The target is a YdhG-like domain-containing protein from Lentilactobacillus.

Target sequence: MPKKPSVRNFNEYVSISAPGAQPLLIGLRNQILSETESVSETISWSQPFFVLPDKKISTSAYKDHVSLQTSLDLTDSITSQAKAAGYTTGQKRLNIKFDQELPTQIISEIIKQSANP

Starting nanobody, numbered sequentially rather than by an antibody scheme: QVQLVESGGGVVQAGGSLRLSCAASGSLARYPIPAWYRQAPGNVRRLVAAIGSYKGVTNYEDSVRGRFTISRDNAENTVSLQMNSLKPEDTAIYYCNVWRWVSSRRRYEGSWGQGTQVTVSS

Computed backbone of the complex, before any changes:
């Protein structure tokens, strides 16, 4: 079985990611840190996590997109806004392709949603 | 196309300070993520600090937090990195970078400077 590359921190994760992912990952981290006050960063499952009092947020880079995932289900309002703007979503994640701009308003809503829907 | 020129590197004793400057040939207001990276010998280029154009939000690598300060001056088209309490492990070539969204190509594109050497002796 192939071994996964180990990373120690967010900057190392960015450095080994595809070139198209790097600006998206940096922008995501910047927004998460700017819009939260009590956050700690860690690496879990070889990807960056941002631990908040009421939720966890993770970022991950793939061959053609970056995902923002949260421990909470995305609200119908968030998923409807994302799909109307051309982004794909999962139950707990937002996908941003390398040919898409960061959707800062939608990302802000995901960061702000609480553990108690 | 923007050109970036770094300056302010040099040799400094541990505990000392340096201020790096990055002059851009075009408007930095169009670059939402100006950043500084560094590359030590035998290592990959790593992100050190970044600053967004919206609200001036900063982020830092954990090893430099509290010691380095990134700033931007859109009127002078410069990005700066104030480096205090320097340690030998900060020795590296420091690179200025800007990422911008390029609508006609539907992607983010980066511009890089040539780098400036910082050497911290013990």
């Amino acid at each position: 079985m192939p071994k996964k590359p180990s990373v120690r921190n967010f900057n190392e994760y960015v450095s080994i990611s595809a070139p198209g992912a790097q600006p998206l990952l940096i922008g995501l981290r910047n927004q998460i840190l700017s819009e939260t006050e009590s956050v700690s960063e860690t690496i879990s499952w070889s990807q960056p996590f941002f631990v908040l009092p009421d939720k966890k947020i993770s970022t991950s880079a793939y061959k053609d997109h970056v995902s923002l995932q949260t421990s909470l289900d995305l609200t119908d309002s968030i998923t409807s806004q994302a799909k109307a703007a051309g982004y794909t979503t999962g139950q707990k994640r937002l996908n941003i392709k390398f040919d898409q701009e960061l959707p800062t308003q939608i990302i802000s809503e995901i960061i702000k949603q609480s553990a108690n829907p | 196309q923007v050109q970036l020129v770094e300056s302010g590197g040099g040799v400094v004793q541990a505990g000392g300070s340096l201020r790096l400057s990055c002059a851009a040939s075009g408007s930095l207001a169009r670059y939402p993520i100006p950043a500084w990276y560094r590359q030590a010998p035998g290592n990959v280029r790593r992100l050190v600090a970044a600053i967004g154009s919206y609200k001036g939000v900063t982020n830092y690598e954990d090893s430099v937090r509290g010691r380095f300060t990134i700033s931007r001056d859109n009127a002078e088209n410069t990005v700066s990195l104030q480096m205090n309490s320097l340690k030998p492990e900060d020795t590296a070539i420091y690179y200025c970078n800007v990422w911008r969204w390029v609508s006609s190509r539907r992607r983010y594109e980066g511009s890089w400077g040539q780098g400036t050497q910082v050497t911290v002796s013990s």

All structures and effects on binding described here are computed predictions, not laboratory measurements.

Round 1. What do you predict R106H, in the nanobody's CDR3, does to target engagement?

Result: Probably weaker engagement. Arginine and histidine alike only graze the target's loop residues Phe98 and Asp99. Elsewhere, binder Asn59 loses its hydrogen bond to target Arg29, and binder Arg65 moves away from that same positive residue. The local contacts do not explain the decline. The starting design remains the template, the best design so far and the one that receives the next mutation.

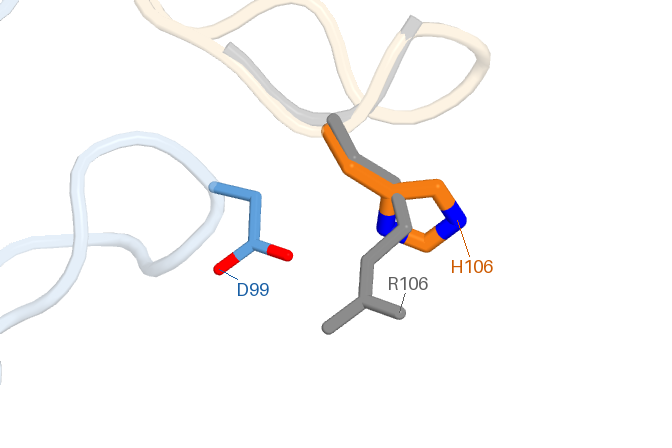
R106H beside target Asp99, with the old side chain in gray, the new one in orange and target residues in blue. Here and below, any dashes link polar atoms that lie close in one sampled model; the text follows the consensus of the predictions, so the two can differ.

Round 2. Is the T58V variant, altered in CDR2, a stronger binder than the template?

Result: No, it is predicted to be weaker. Valine has nearly the shape of threonine, with a methyl in place of the hydroxyl. Neither holds a steady contact with the target, so any cost may arise within the nanobody, where the hydroxyl could help support CDR2.

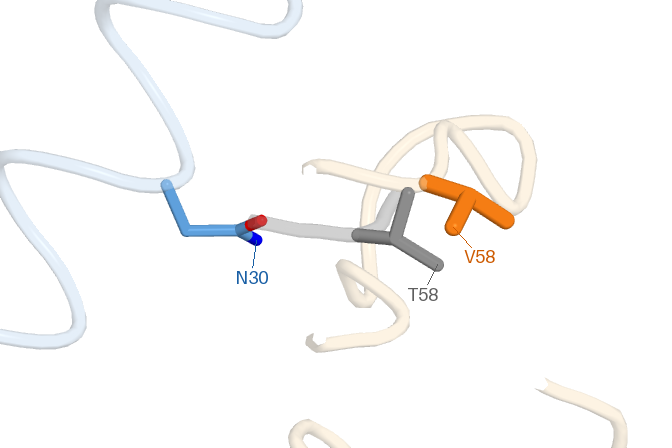
T58V near target Asn30.

Round 3. If Y108P were made in CDR3, would you call the result a stronger or weaker binder?

Result: Far weaker, by prediction. Binder Tyr108 rests against the target's helix residues Pro23 and Leu24 and its loop residue Glu101, and hydrogen-bonds to the backbone of target Leu102. With proline, the nanobody cannot be placed reliably on the target. Proline has neither the reach nor the hydroxyl of tyrosine, so it probably cannot link helix and loop in the same way.

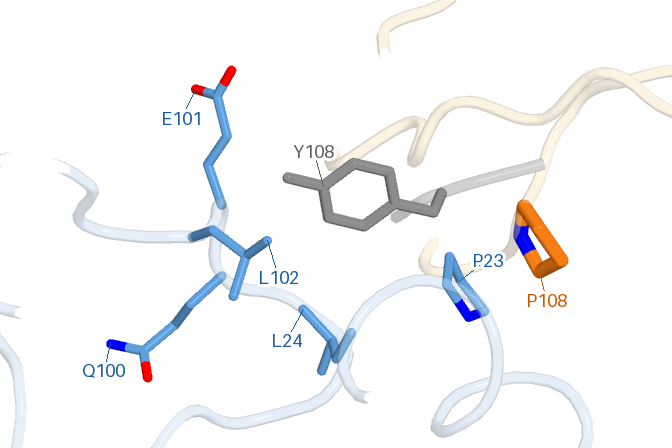
Y108P laid onto the earlier design's pose, with target Pro23, Leu24, Glu101 and Leu102.

Round 4. What does N59S, in CDR2, do to the binder's affinity for the target?

Result: Nothing meaningful; predicted affinity holds steady. Binder Asn59 lies against target Arg29 and hydrogen-bonds to it, whereas the shorter serine only brushes target Asn11 and Arg29. That hydrogen bond seems to be worth little, perhaps because water serves an exposed arginine just as well. The template stays as it is.

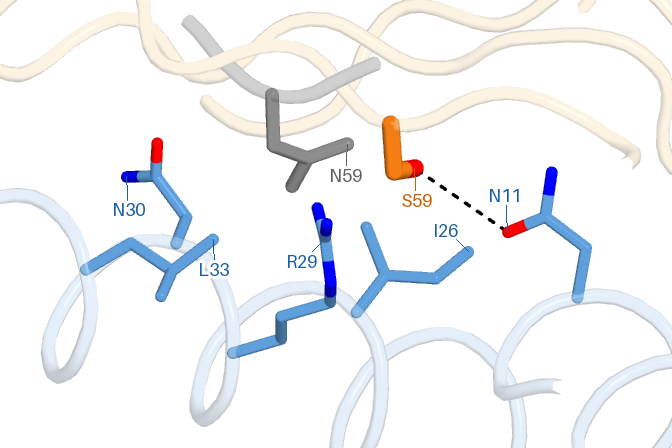
N59S with target Asn11, Ile26 and Arg29.

Round 5. Would I33V, in CDR1, be considered an affinity-maturing change?

Result: No, it erodes predicted affinity. Binder Ile33 meets target Ile26, a pairing of hydrophobic side chains. Valine, one carbon smaller, sits against the polar target Asn30 instead. Losing the hydrophobic partner is the likely cost, and moving binder Arg65 away from the like charge of target Arg29 does not make up for it.

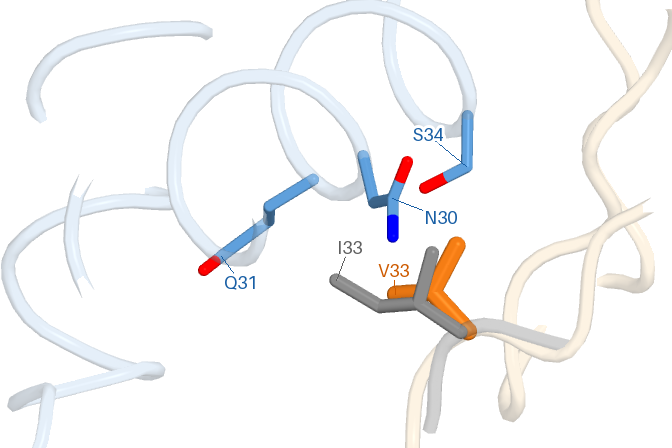
I33V with the old binder laid onto the new pose, near target Asn30, Gln31 and Ser34.

Round 6. What consequence do you predict for target engagement from Y108V, in CDR3?

Result: Probably much weaker engagement. As with proline, no trustworthy binding arrangement emerges. Valine is hydrophobic and lacks proline's backbone constraint, so the common problem appears to be the missing tyrosine: a long aromatic side chain that covers target Pro23 and Leu24 while also bonding to the Leu102 backbone.

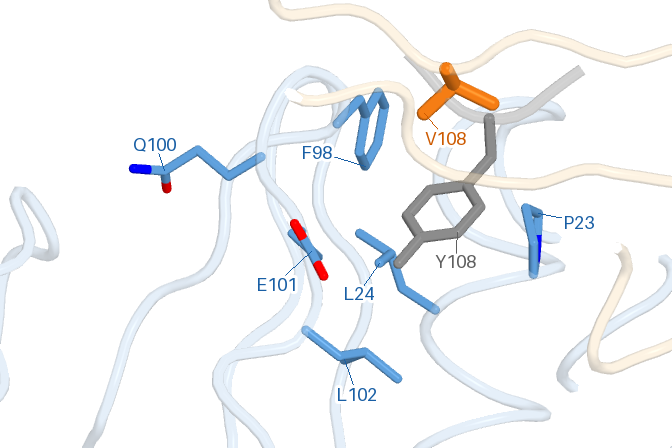
Y108V with target Pro23, Leu24, Glu101 and Leu102.

Round 7. Does the G52V variant, altered in CDR2, bind more strongly than the template?

Result: Yes, it is predicted to bind more strongly. Glycine, with no side chain, hardly reaches target Asn30, while valine settles against it and plausibly fills an empty space. Nearby, binder Thr58 gains a backbone hydrogen bond with target Arg29, and binder Asn59 switches its hydrogen bond from target Arg29 to Asn11. The G52V variant becomes the template.

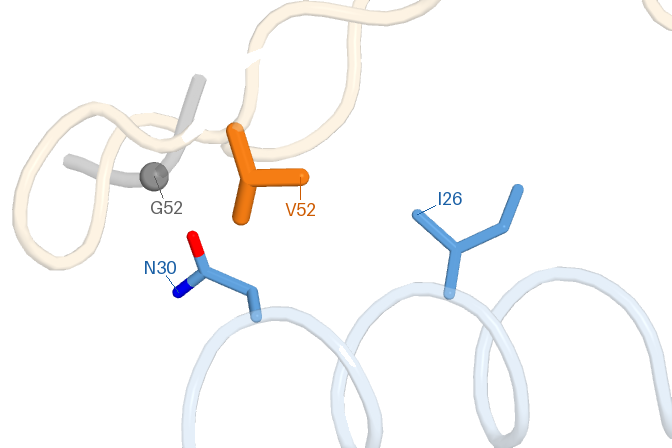
G52V with target Ile26 and Asn30.

Round 8. If K55N were made in CDR2, would you expect a stronger or weaker binder?

Result: Much weaker, according to the prediction. In this template, binder Lys55 lies along target Ser34 and forms a salt bridge with target Glu35. Asparagine is shorter and uncharged, and the variant finds no dependable position on the target. Lysine's reach, its charge or both may help secure this end of the target helix.

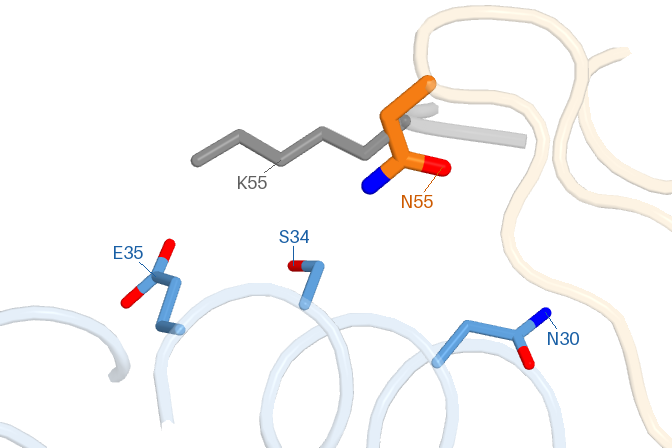
K55N with target Asn30, Ser34 and Glu35.

Round 9. What does P34A, in CDR1, do to affinity for the target?

Result: It raises predicted affinity. Neither proline nor alanine makes lasting contact with the target, and the recently gained backbone hydrogen bond between binder Thr58 and target Arg29 disappears, so the contacts offer no explanation. Alanine restores a backbone NH and relaxes proline's constraint, which might better support the neighboring binder Ile33. The template now carries G52V and P34A.

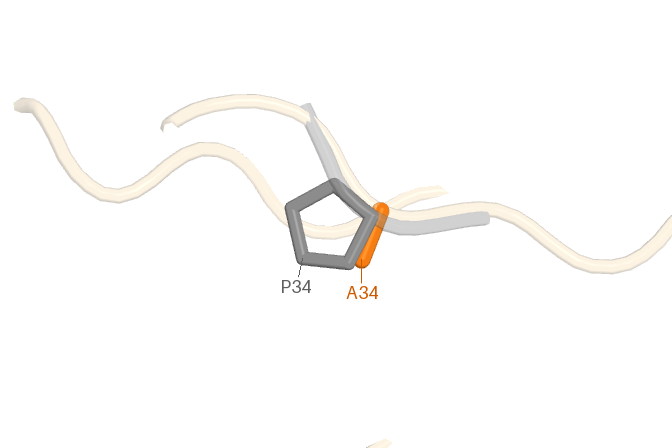
P34A, with no target residue close enough to be drawn.

Round 10. Would N59W, in CDR2, count as an affinity-maturing change?

Result: No, affinity is predicted to fall. Tryptophan touches both target Asn11 and Arg29, but gives up asparagine's hydrogen bond to Asn11. The salt bridge between the binder's framework Arg46 and target Glu12 also goes. Since little serine was tolerated on the starting design, the trouble may be a bulky, rigid ring in a polar spot more than the missing bond.

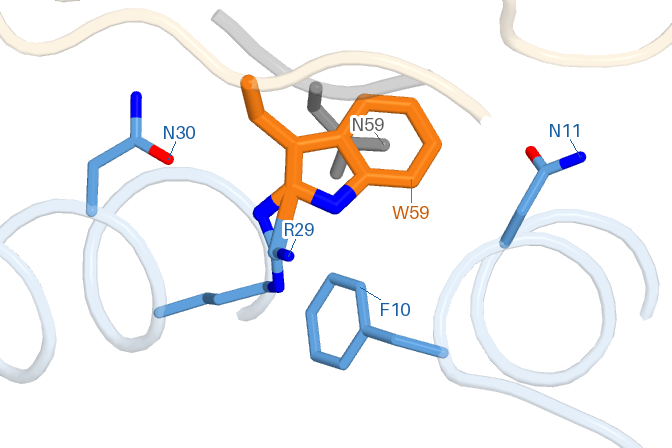
N59W with target Phe10, Asn11 and Arg29.

Round 11. How do you predict N59Q, at the same CDR2 position, affects target engagement?

Result: Probably stronger engagement. Glutamine keeps the amide and extends it by one carbon. It stays against target Arg29 but hydrogen-bonds to the backbone of target Ile26 rather than to Asn11, which the binder's framework Glu61 now touches. The extra reach seems to suit the site. Binder Arg46 again loses its salt bridge with target Glu12, so that loss alone is unlikely to explain the tryptophan result. N59Q joins G52V and P34A in the template.

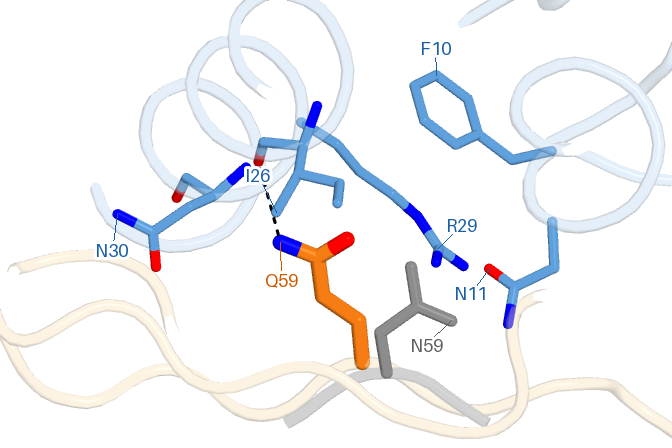
N59Q with target Asn11, Ile26 and Arg29.

Round 12. Is the A29S variant, altered in CDR1, a stronger binder than the template?

Result: No, it is predicted to be equivalent. Neither alanine nor serine engages the target steadily. Over in CDR2, binder Tyr54 gains contact with target Gln31, and binder Lys55 closes on target Glu35, forming a salt bridge that this template lacks. These shifts bring no net benefit, which suggests the bridge is not decisive by itself. The mutation is not kept.

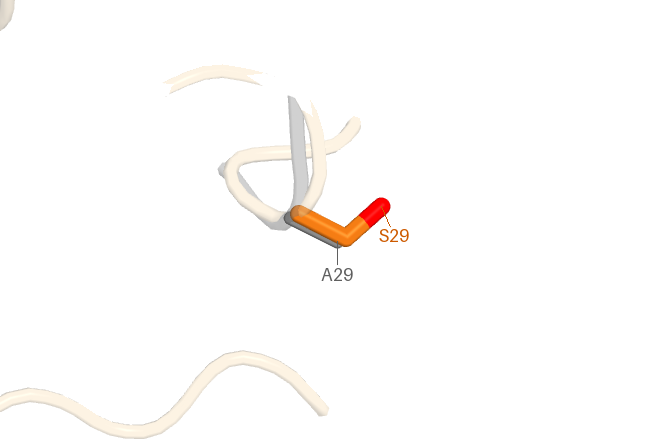
A29S, with no target residue near enough to appear.

Round 13. If W101N were made in CDR3, would you call the variant stronger or weaker?

Result: Far weaker in the prediction. Binder Trp101 spreads across the target loop at Asp99, Gln100 and Glu101, while asparagine touches only Glu101. Binder Arg106 loses its hydrogen bond to the backbone of target Asp99, and binder Leu47 and Glu61 lose interactions with target Asn11. New contacts with target Gln22, Ile26 and Asn30 do not compensate. Although this loop is polar, it appears to favor a broad ring over a small polar partner.

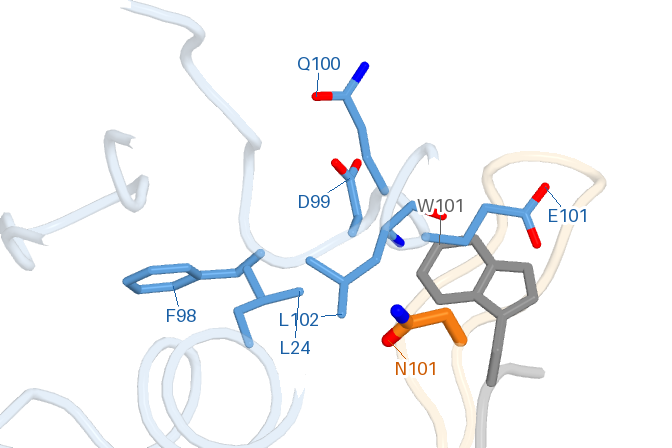
W101N with target Asp99, Gln100 and Glu101.

Round 14. What does V52A, in CDR2, do to the binder's affinity?

Result: It lowers predicted affinity. Alanine still touches target Asn30, binder Val57 now does too, and binder Gln59 gains a hydrogen bond to target Arg29. A longer list of contacts need not mean a better fit, though. With glycine and alanine both trailing valine, the likely lesson is that position 52 needs enough bulk to fill its space.

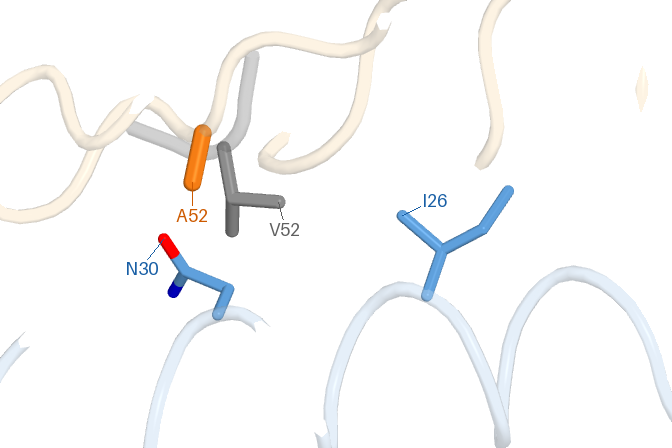
V52A with target Ile26 and Asn30.

Round 15. Would Y108P be an affinity-maturing change in the CDR3 of the present template?

Result: No, it reduces predicted affinity, though less severely than in round 3. Proline touches target Phe98, but all of tyrosine's interactions vanish, along with the hydrogen bonds from binder Leu47 to target Asn11 and binder Arg106 to target Asp99. Binder Ala50, Tyr54 and Lys55 gain contacts along the target helix. The mutations kept since round 3 may help the complex hold together without the tyrosine.

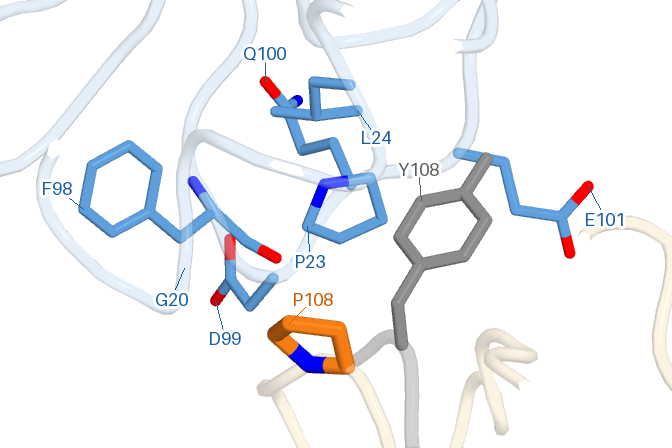
Y108P with target Pro23, Leu24, Phe98 and Glu101.

Round 16. What consequence would you predict for target engagement from Y54I, in CDR2?

Result: Probably no change in engagement. Binder Tyr54 makes a backbone hydrogen bond with target Asn30 and also hydrogen-bonds to target Glu35. Isoleucine keeps no stable contact, and binder Arg106 loses its bond to target Asp99. Unlike Tyr108, this tyrosine appears to add little despite its hydrogen bonds. The template is unchanged.

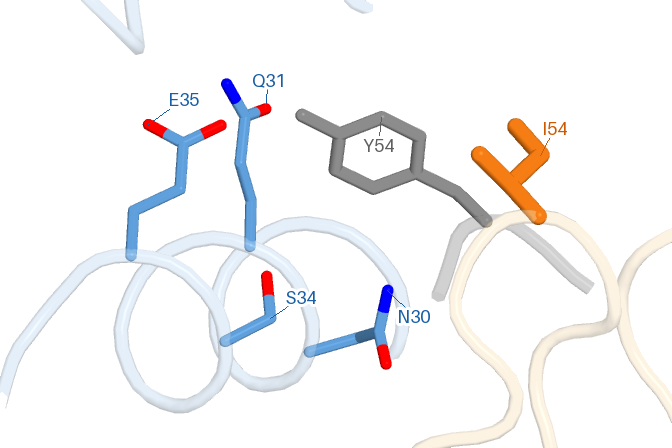
Y54I with target Asn30, Gln31, Ser34 and Glu35.

Round 17. Does the Y54E variant, altered at the same position, bind more strongly than the template?

Result: No, the two are predicted to be comparable. Glutamate also stays clear of the target. Binder Ala50 gains contact with target Ile26 and binder Val57 a backbone hydrogen bond with target Asn30, while binder Leu47 loses its bond to target Asn11 and binder Lys55 leaves target Ser34. Aromatic, aliphatic and acidic side chains fare alike, probably because position 54 can face the solvent. Tyrosine stays.

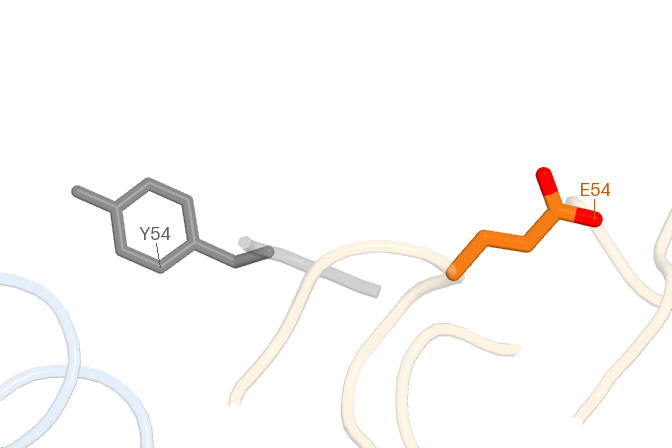
Y54E with the old binder laid onto the new pose and no target residue close enough to be drawn.

Round 18. If V52D were made in CDR2, would you call the result a stronger or weaker binder?

Result: Much weaker, as modelled. Aspartate still lies against target Asn30. Binder Gln59 gains a hydrogen bond to target Arg29, and binder Tyr54 loses its bond to target Glu35. Aspartate is close to valine in size, so the probable cost is shielding a negative charge from water, near the hydrophobic target Ile26, with no positive partner.

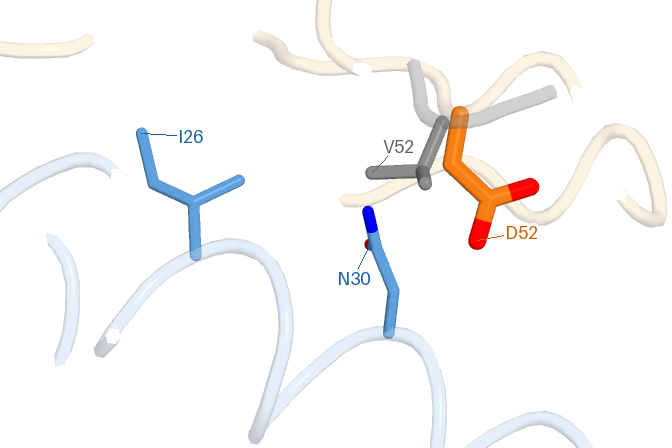
V52D with target Ile26 and Asn30.

The best design overall is the template from round 11, carrying P34A, G52V and N59Q. Its modelled interface is confident, and it is predicted to bind far better than the starting nanobody.

Final sequence: QVQLVESGGGVVQAGGSLRLSCAASGSLARYPIAAWYRQAPGNVRRLVAAIVSYKGVTQYEDSVRGRFTISRDNAENTVSLQMNSLKPEDTAIYYCNVWRWVSSRRRYEGSWGQGTQVTVSS

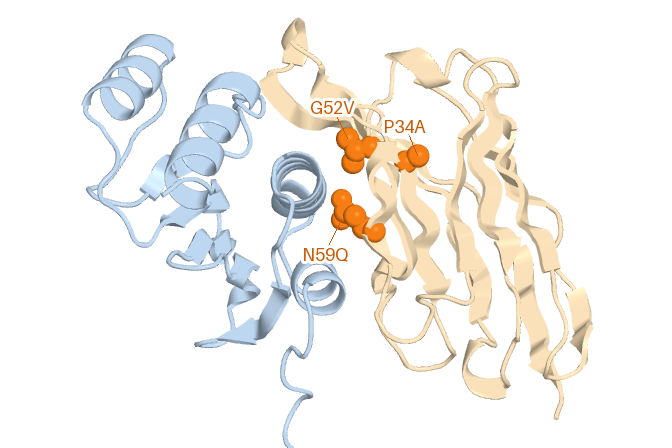
The whole final complex, with the target in pale blue, the binder in pale orange and the side chains that differ from the start as orange spheres.

So what does this target want from a binder? The predictions favor large aromatic side chains in CDR3: Tyr108 to link the target's Pro23 and Leu24 with its loop at Glu101 and Leu102, and Trp101 to cover target Asp99 through Glu101. Along the target helix they favor binder Ile33 against Ile26, a medium-sized nonpolar Val52 against Asn30, the long amide of Gln59 reaching the Ile26 backbone, and the long, positive Lys55 near Ser34 and Glu35. Binder Trp99 and framework residues such as Tyr37, Leu47 and Asp62 also contact the target, but their importance is untested.

For reasons the contacts leave unclear, the predictions also prefer alanine at binder position 34, threonine at 58 and arginine at 106, while positions 29 and 54 tolerate the substitutions tried. They disfavor small replacements for Trp101 or Tyr108, shortening Ile33, Val52 or Lys55, a negative charge at 52 and a bulky ring at 59. On this surface, side chains that fit their space appear to matter more than simply adding hydrogen bonds.